The target is the homeodomain phBC6A51-type domain-containing protein from the Microgenomates group, possibly a single domain of it.

Target sequence: MSNPMGRPQISISAKDLLFRKLEPYLNAGFSLRKACREAKANRAWVYTLIQRDDTFADQITRAKQYLEVYFITFIAHLVSGYSFRILRGEQIKTEELDFLKWYAVHANHMSEEFGRRINPVPAIDPEMEIRKFKRIMAECKENPN

Starting binder sequence: MPSFKSLSDAAKYFAEEKKKGKSKEDLKDELRIALFSFLNSKMQEAIENGKPLSLDADDLKHLPDFFDLIFS

Predicted starting complex, target first:
């Protein structure tokens, strides 16, 4: 009797394989329609799964938001660094201070969009993000047309 | 996929491709990819140099414009 979900038999369901095909394009910011076209995925099946499978729908949503979350995280790292220098009494450049002022104006919007995680320095593993980005770019290059 | 050393260069590319008639959807896709590439390159520089993440003044000036593009 087959086990399409594959636990713990290290088998991968068809929907997991489908998501893995879509993920790099969604992470890169492609619309779902364009990601399906580039990944050569059946769009009708993808939309059906989104309606019927809450886990798959959540995976798609999170993948679509990856770049936005990464960008917010990058900004938080900048702000933390500059803020730490100010607290130590170090001089910062006018452009760095202007950026901090811009961030202060927009902090509530960022918090509302991505929950209440703006204030902690986000836990990004830079080595993992670089490897993931290189993989995404290689997959996009493999399918240039 | 173009790779940019600065956000100023990315903004110039975006403006030029818009003049060539590239669709708004394609411009956004390319710009998001270019932004992601730029952010990763800066993160890699910080790791390799063992220094806190920082951006040049020109990049800092452009970063709010890219935030608006991503979240609009």

Every structure and outcome here is a computer prediction, and none comes from a laboratory measurement.

The first mutant changes the binder's Ser37 to Phe and Pro64 to Val. Ser37 lies against the target's Phe133, and Pro64 against its Trp102. Where both changes are made, predicted affinity slips. Phe37 keeps the same partner and Val64 adds the target's Phe99, but the binder's Ser54 loses its hydrogen bond to the target's Tyr82. Neither change can be blamed alone, and the starting design stays.

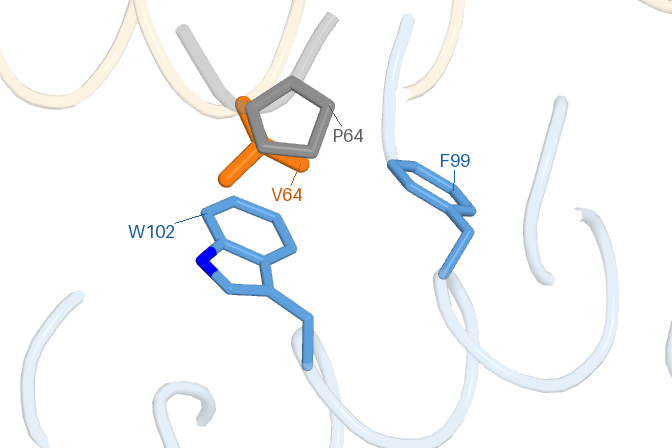
Pro64 to Val beside Phe99 and Trp102, with the old side chain gray, the new one orange and target residues blue. These views use one predicted model apiece and draw its polar contacts as dashes; the description keeps to bonds found in a majority of the models.

Leu63, in the binder's third helix, rests on the target's Phe71 and Phe99 and is changed to Lys. Compared with the starting design, the mutant is predicted to bind worse. Lys63 trades Phe71 for Trp102, and the Ser54 hydrogen bond again disappears. A charge probably suits this aromatic surface poorly, and Leu stays.

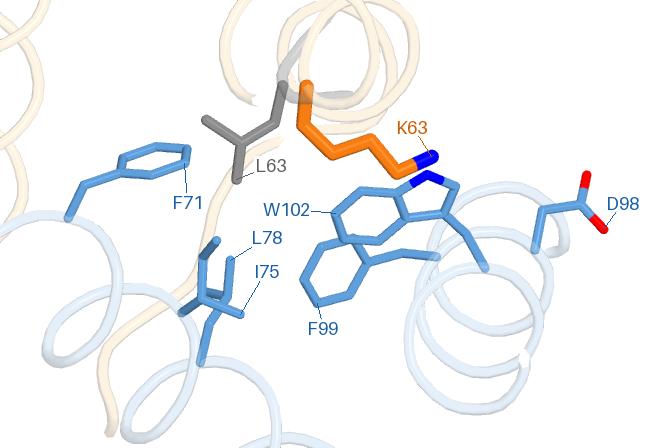
Leu63 to Lys among the target's Phe71, Phe99 and Trp102.

The next mutant pairs Asp29 to Glu with Pro64 to Met. Asp29, in the second helix, touches the target's Phe30 and forms a salt bridge with its Lys34, while Pro64 meets Trp102. The predicted affinity of this mutant, set against the starting design, comes out ahead. Glu29 gives up the salt bridge but hydrogen-bonds to the backbone and side chain of the target's Ser31, and Met64 covers Phe99 as well as Trp102. Longer reach may help at either site, though the credit cannot be divided. Both changes are carried forward.

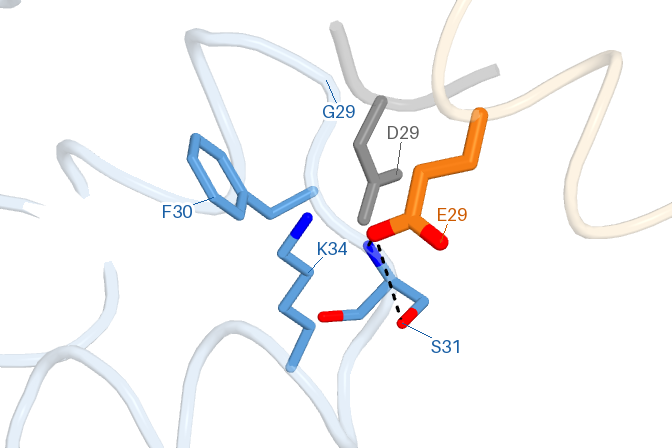
Asp29 to Glu near the target's Phe30, Ser31 and Lys34.

The binder's Leu35, which touches the target's Phe71, becomes Tyr. With this change, predicted affinity is roughly preserved. Tyr35 has no lasting contact with the target, which suggests that the leucine's contact contributes little. The best design so far keeps Leu35.

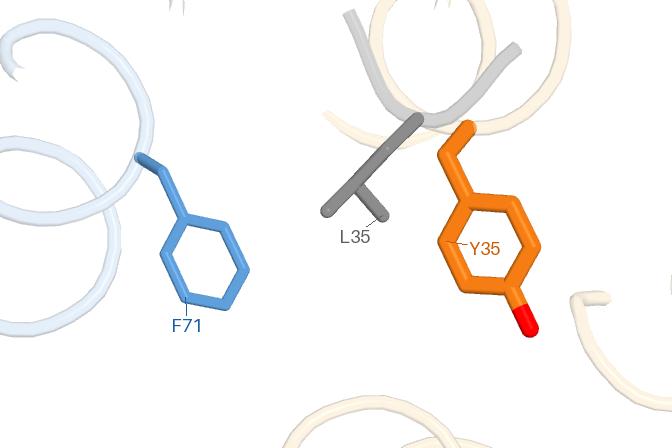
Leu35 to Tyr, shown with the target's Phe71.

Asp26 to Glu lengthens a binder side chain that only grazes the target's Arg33. Against the best design so far, the prediction is for weaker binding. Glu26 finds no regular partner, and the binder's Arg32 loses its hydrogen bond to the backbone of the target's Gly29. The cost may be indirect, since the contacts at position 26 do not explain it. Asp26 is kept.

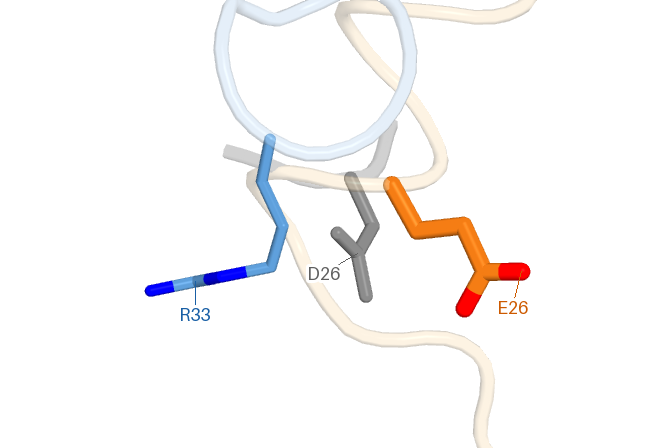
Asp26 to Glu, shown with the target's Arg33.

Leu39 to Phe and Met64 to Phe are made together. Leu39 sits among the target's Tyr70, Phe71 and Phe74, and Met64 spans its Phe99 and Trp102. This mutant's modelled affinity comes out behind that of the best design so far. Phe39 keeps the same neighbours, Phe64 loses Phe99, and Arg32 again lets go of Gly29. A rigid ring may fit less well at one site or both, and neither change is kept.

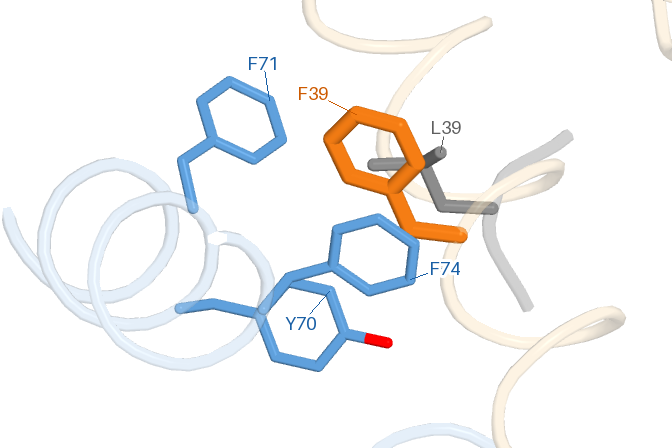
Leu39 to Phe among the target's Tyr70, Phe71 and Phe74.

Leu60, in the binder's third helix, lies against the target's Tyr82, Glu96 and Phe99. Where it is changed to Lys, predicted affinity drops sharply. This happens even though Lys60 gains a hydrogen bond to Tyr82 and a salt bridge with the target's Glu95. Those bonds probably cannot repay the cost of taking a charge out of water and losing leucine's snug fit. Leu60 stays.

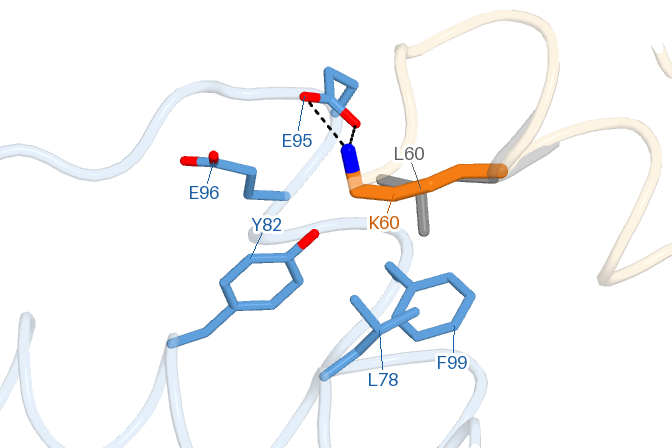
Leu60 to Lys near the target's Tyr82, Glu95, Glu96 and Phe99.

Another mutant combines Glu29 to Thr with Leu60 to Met. Glu29 hydrogen-bonds to the target's Ser31, and Leu60 contacts its Tyr82, Glu96 and Phe99. Compared with the best design so far, predicted binding is far worse. The binder cannot be placed reliably on the target, so the new contacts are unknown. Thr may be too short to reach Ser31, or Met may fit less well than Leu, but the pair does not separate these possibilities. Both changes are dropped.

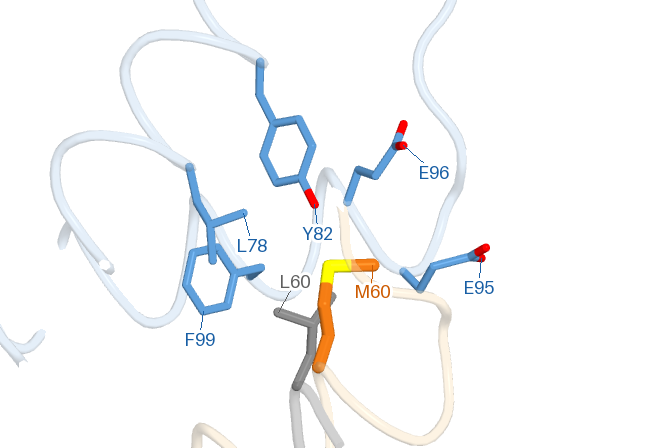
Leu60 to Met, shown with the target's Tyr82, Glu96 and Phe99.

Arg32 to Ile replaces a second-helix residue that touches the target's Leu67 and hydrogen-bonds to the backbone of its Gly29. The mutant's expected affinity comes out far behind that of the best design so far. Ile32 still touches Leu67 but has no side-chain group to make the hydrogen bond, and the binder's Glu29 and Phe36 also lose contacts. Arginine's long reach and polar tip seem to anchor this part of the helix, and it is retained.

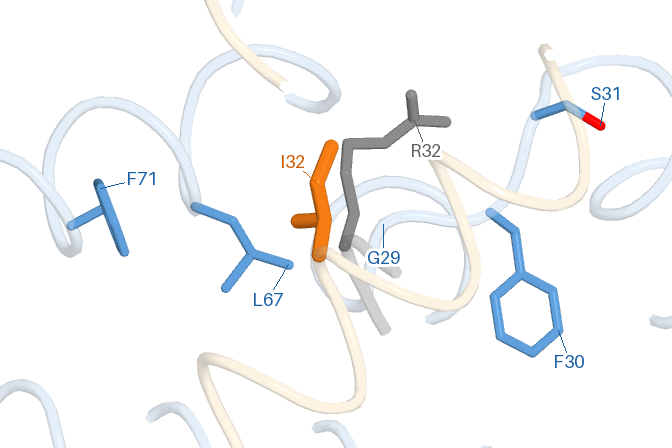
Arg32 to Ile near the target's Gly29 and Leu67.

The binder's Met43 touches the target's Tyr70 and Phe74, along with Pro126, Glu129 and Ile130 toward its C-terminus. Where Met43 is changed to Lys, predicted affinity climbs. Lys43 keeps only Tyr70 and Phe74, and the binder's Asn40 gains a hydrogen bond to Tyr70. The binder's Phe36 and Asn40 also release the target's Phe133, so contact with the C-terminal stretch appears dispensable. Lysine may lay its carbon chain along the rings while leaving its charge in water. Lys43 is carried forward.

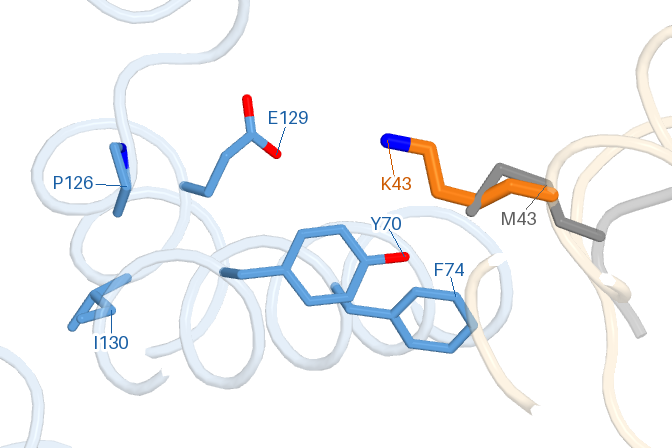
Met43 to Lys, shown with the target's Tyr70, Phe74, Pro126, Glu129 and Ile130.

Arg32 to Thr comes together with Phe36 to Leu. Arg32 bonds to the target's Gly29 backbone and touches Leu67, while Phe36 meets its Ala28, Tyr66, Leu67 and Tyr70. Next to the best design so far, the mutant is predicted to bind far more weakly. Both smaller residues touch Leu67 and Phe71, but the Gly29 bond is gone, as are the contacts with Ala28 and Tyr66. Losing arginine may be enough to explain this, leaving the effect of Leu36 uncertain. Neither change is kept.

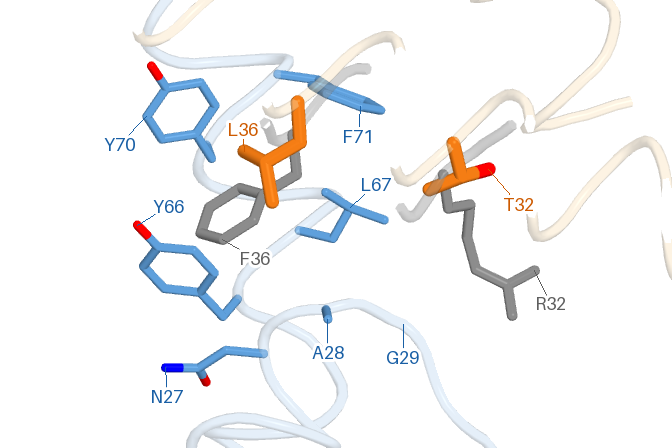
Phe36 to Leu and Arg32 to Thr near the target's Ala28, Gly29, Tyr66, Leu67 and Tyr70.

Phe67, in the binder's third helix, is surrounded by the target's Phe71, Ile72, Ile75, Trp102 and Met110, and is changed to His. Its predicted affinity then comes out behind that of the best design so far. His67 holds on to only Ile75 and Trp102. The smaller, more polar ring likely fills this hydrophobic pocket less well, so Phe67 stays.

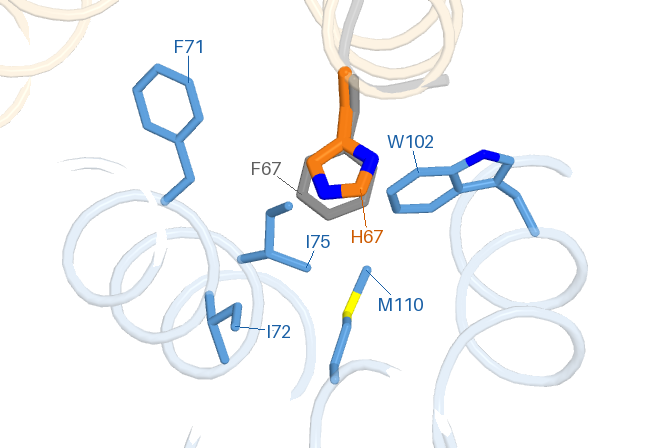
Phe67 to His among the target's Phe71, Ile72, Ile75, Trp102 and Met110.

Leu39 to Met alters the binder residue that sits among the target's Tyr70, Phe71 and Phe74. With this change, modelled affinity rises. Met39 touches the same rings, while the binder's Arg32 now hydrogen-bonds to the backbone of the target's Lys64 and forms a salt bridge with its Glu68. An unbranched, flexible side chain may let the helix settle into a better position. Met39 joins the best design so far.

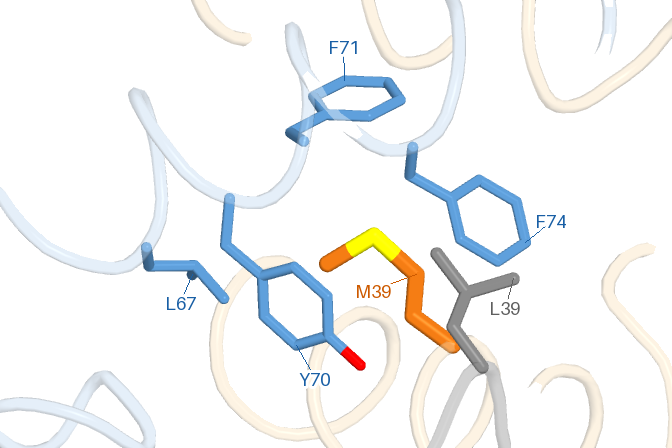
Leu39 to Met among the target's Tyr70, Phe71 and Phe74.

The next mutant makes Arg32 to Ile along with Phe36 to Val. Arg32 holds the target's Lys64 backbone and Glu68, and Phe36 contacts its Asn27, Ala28, Leu67 and Tyr70. Against the best design so far, predicted binding is much worse. Ile32 touches only Leu67, and Val36 meets Leu67, Phe133 and Met137 in a shifted pose. Ile32 was already costly alone in an earlier design, so Val36's share is unknown. Both changes are discarded.

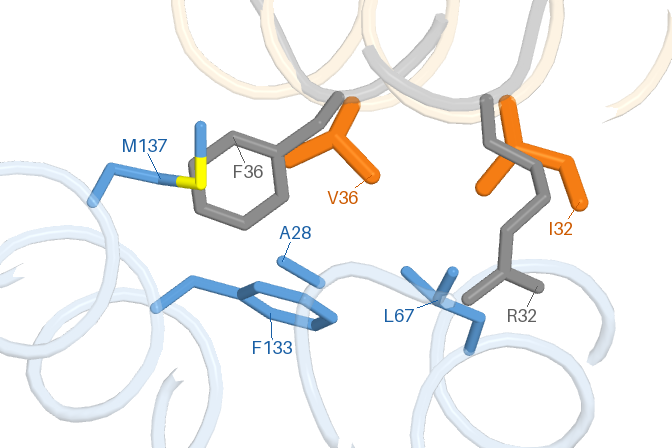
Phe36 to Val and Arg32 to Ile near the target's Ala28, Leu67, Phe133 and Met137, with the old binder laid onto the new pose.

Ala57, early in the binder's third helix, touches the target's Glu95 and becomes Leu. The mutant's predicted affinity comes out about even with that of the best design so far. Leu57 also reaches the target's Lys93 and Glu96, but these charged neighbours probably offer a hydrophobic side chain little. Ala57 remains.

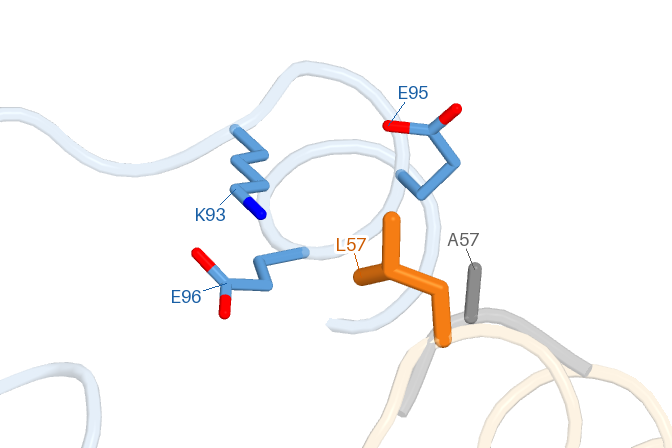
Ala57 to Leu beside the target's Lys93, Glu95 and Glu96.

Leu35 to Val shortens a binder side chain that meets the target's Phe71. Where this change is made, expected affinity holds about steady. Val35 keeps the contact, and together with the Tyr result this suggests a tolerant position. Leu35 is left in place.

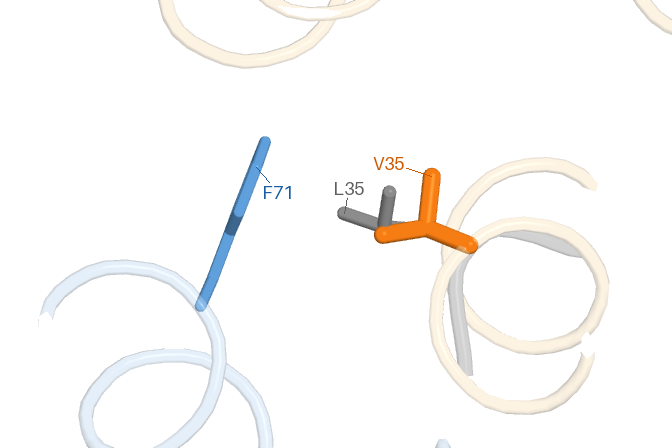
Leu35 to Val beside the target's Phe71.

The binder's Met39, lying against the target's Tyr70, Phe71 and Phe74, is changed to Trp. Compared with the best design so far, the mutant is predicted to bind far worse. Trp39 hydrogen-bonds to Tyr70 and reaches the target's His77 but loses Phe71, and the binder's Glu29 comes away from the target's Ser31 and Lys34. The bulky ring probably displaces the helix, in line with the poorer showing of the mutant that contained Phe39. Met39 stays.

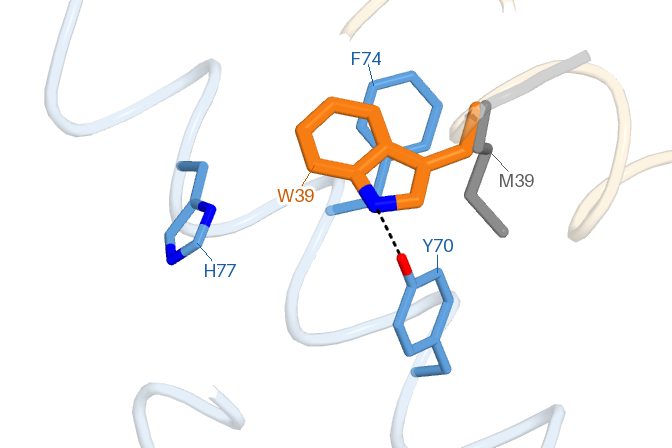
Met39 to Trp near the target's Tyr70, Phe74 and His77, with the old binder laid onto the new pose.

The best design overall carries Asp29 to Glu, Leu39 to Met, Met43 to Lys and Pro64 to Met. It is predicted to bind far better than the starting design, with a confidently modelled interface.

Final binder sequence: MPSFKSLSDAAKYFAEEKKKGKSKEDLKEELRIALFSFMNSKKQEAIENGKPLSLDADDLKHLMDFFDLIFS

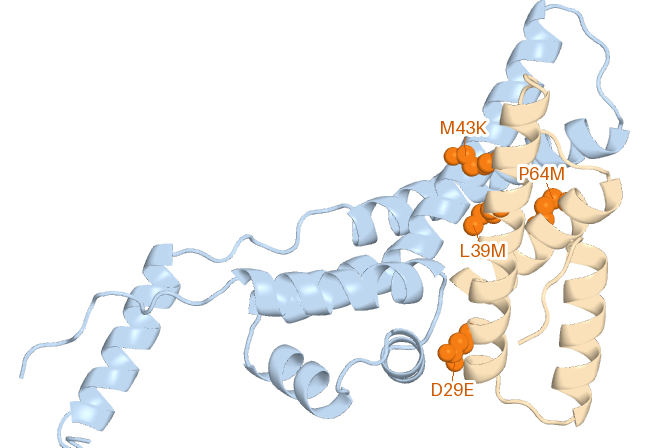
The final complex, with the target pale blue, the binder pale orange and the side chains that differ from the start as orange spheres.

Against this target, the predictions favor hydrophobic side chains fitted to its aromatic surface, with long polar ones at the edge. In the binder's second helix, they favor Arg32 reaching the target's Lys64 backbone and Glu68, and flexible Met39 among Tyr70, Phe71 and Phe74. Lys43 does better than Met beside Tyr70 and Phe74. Phe36 is worth keeping against the target's Leu67 and Tyr70, though it was never changed alone. In the third helix, they favor Leu60 against the target's Tyr82 and Phe99, Leu63 against Phe71 and Phe99, and Phe67 against Phe71, Trp102 and Met110. The binder's Glu29, bonded to the target's Ser31 and Lys34, and its Met64, over Phe99 and Trp102, are supported as a pair.

Binder positions 35 and 57 tolerate the changes tried. The predictions argue against Lys at 60 or 63, His at 67, Glu at 26, bulky rings at 39 and shorter uncharged residues at 32. They also give no reason to pursue the target's C-terminal stretch, or to accept a new polar bond at the expense of a good hydrophobic fit.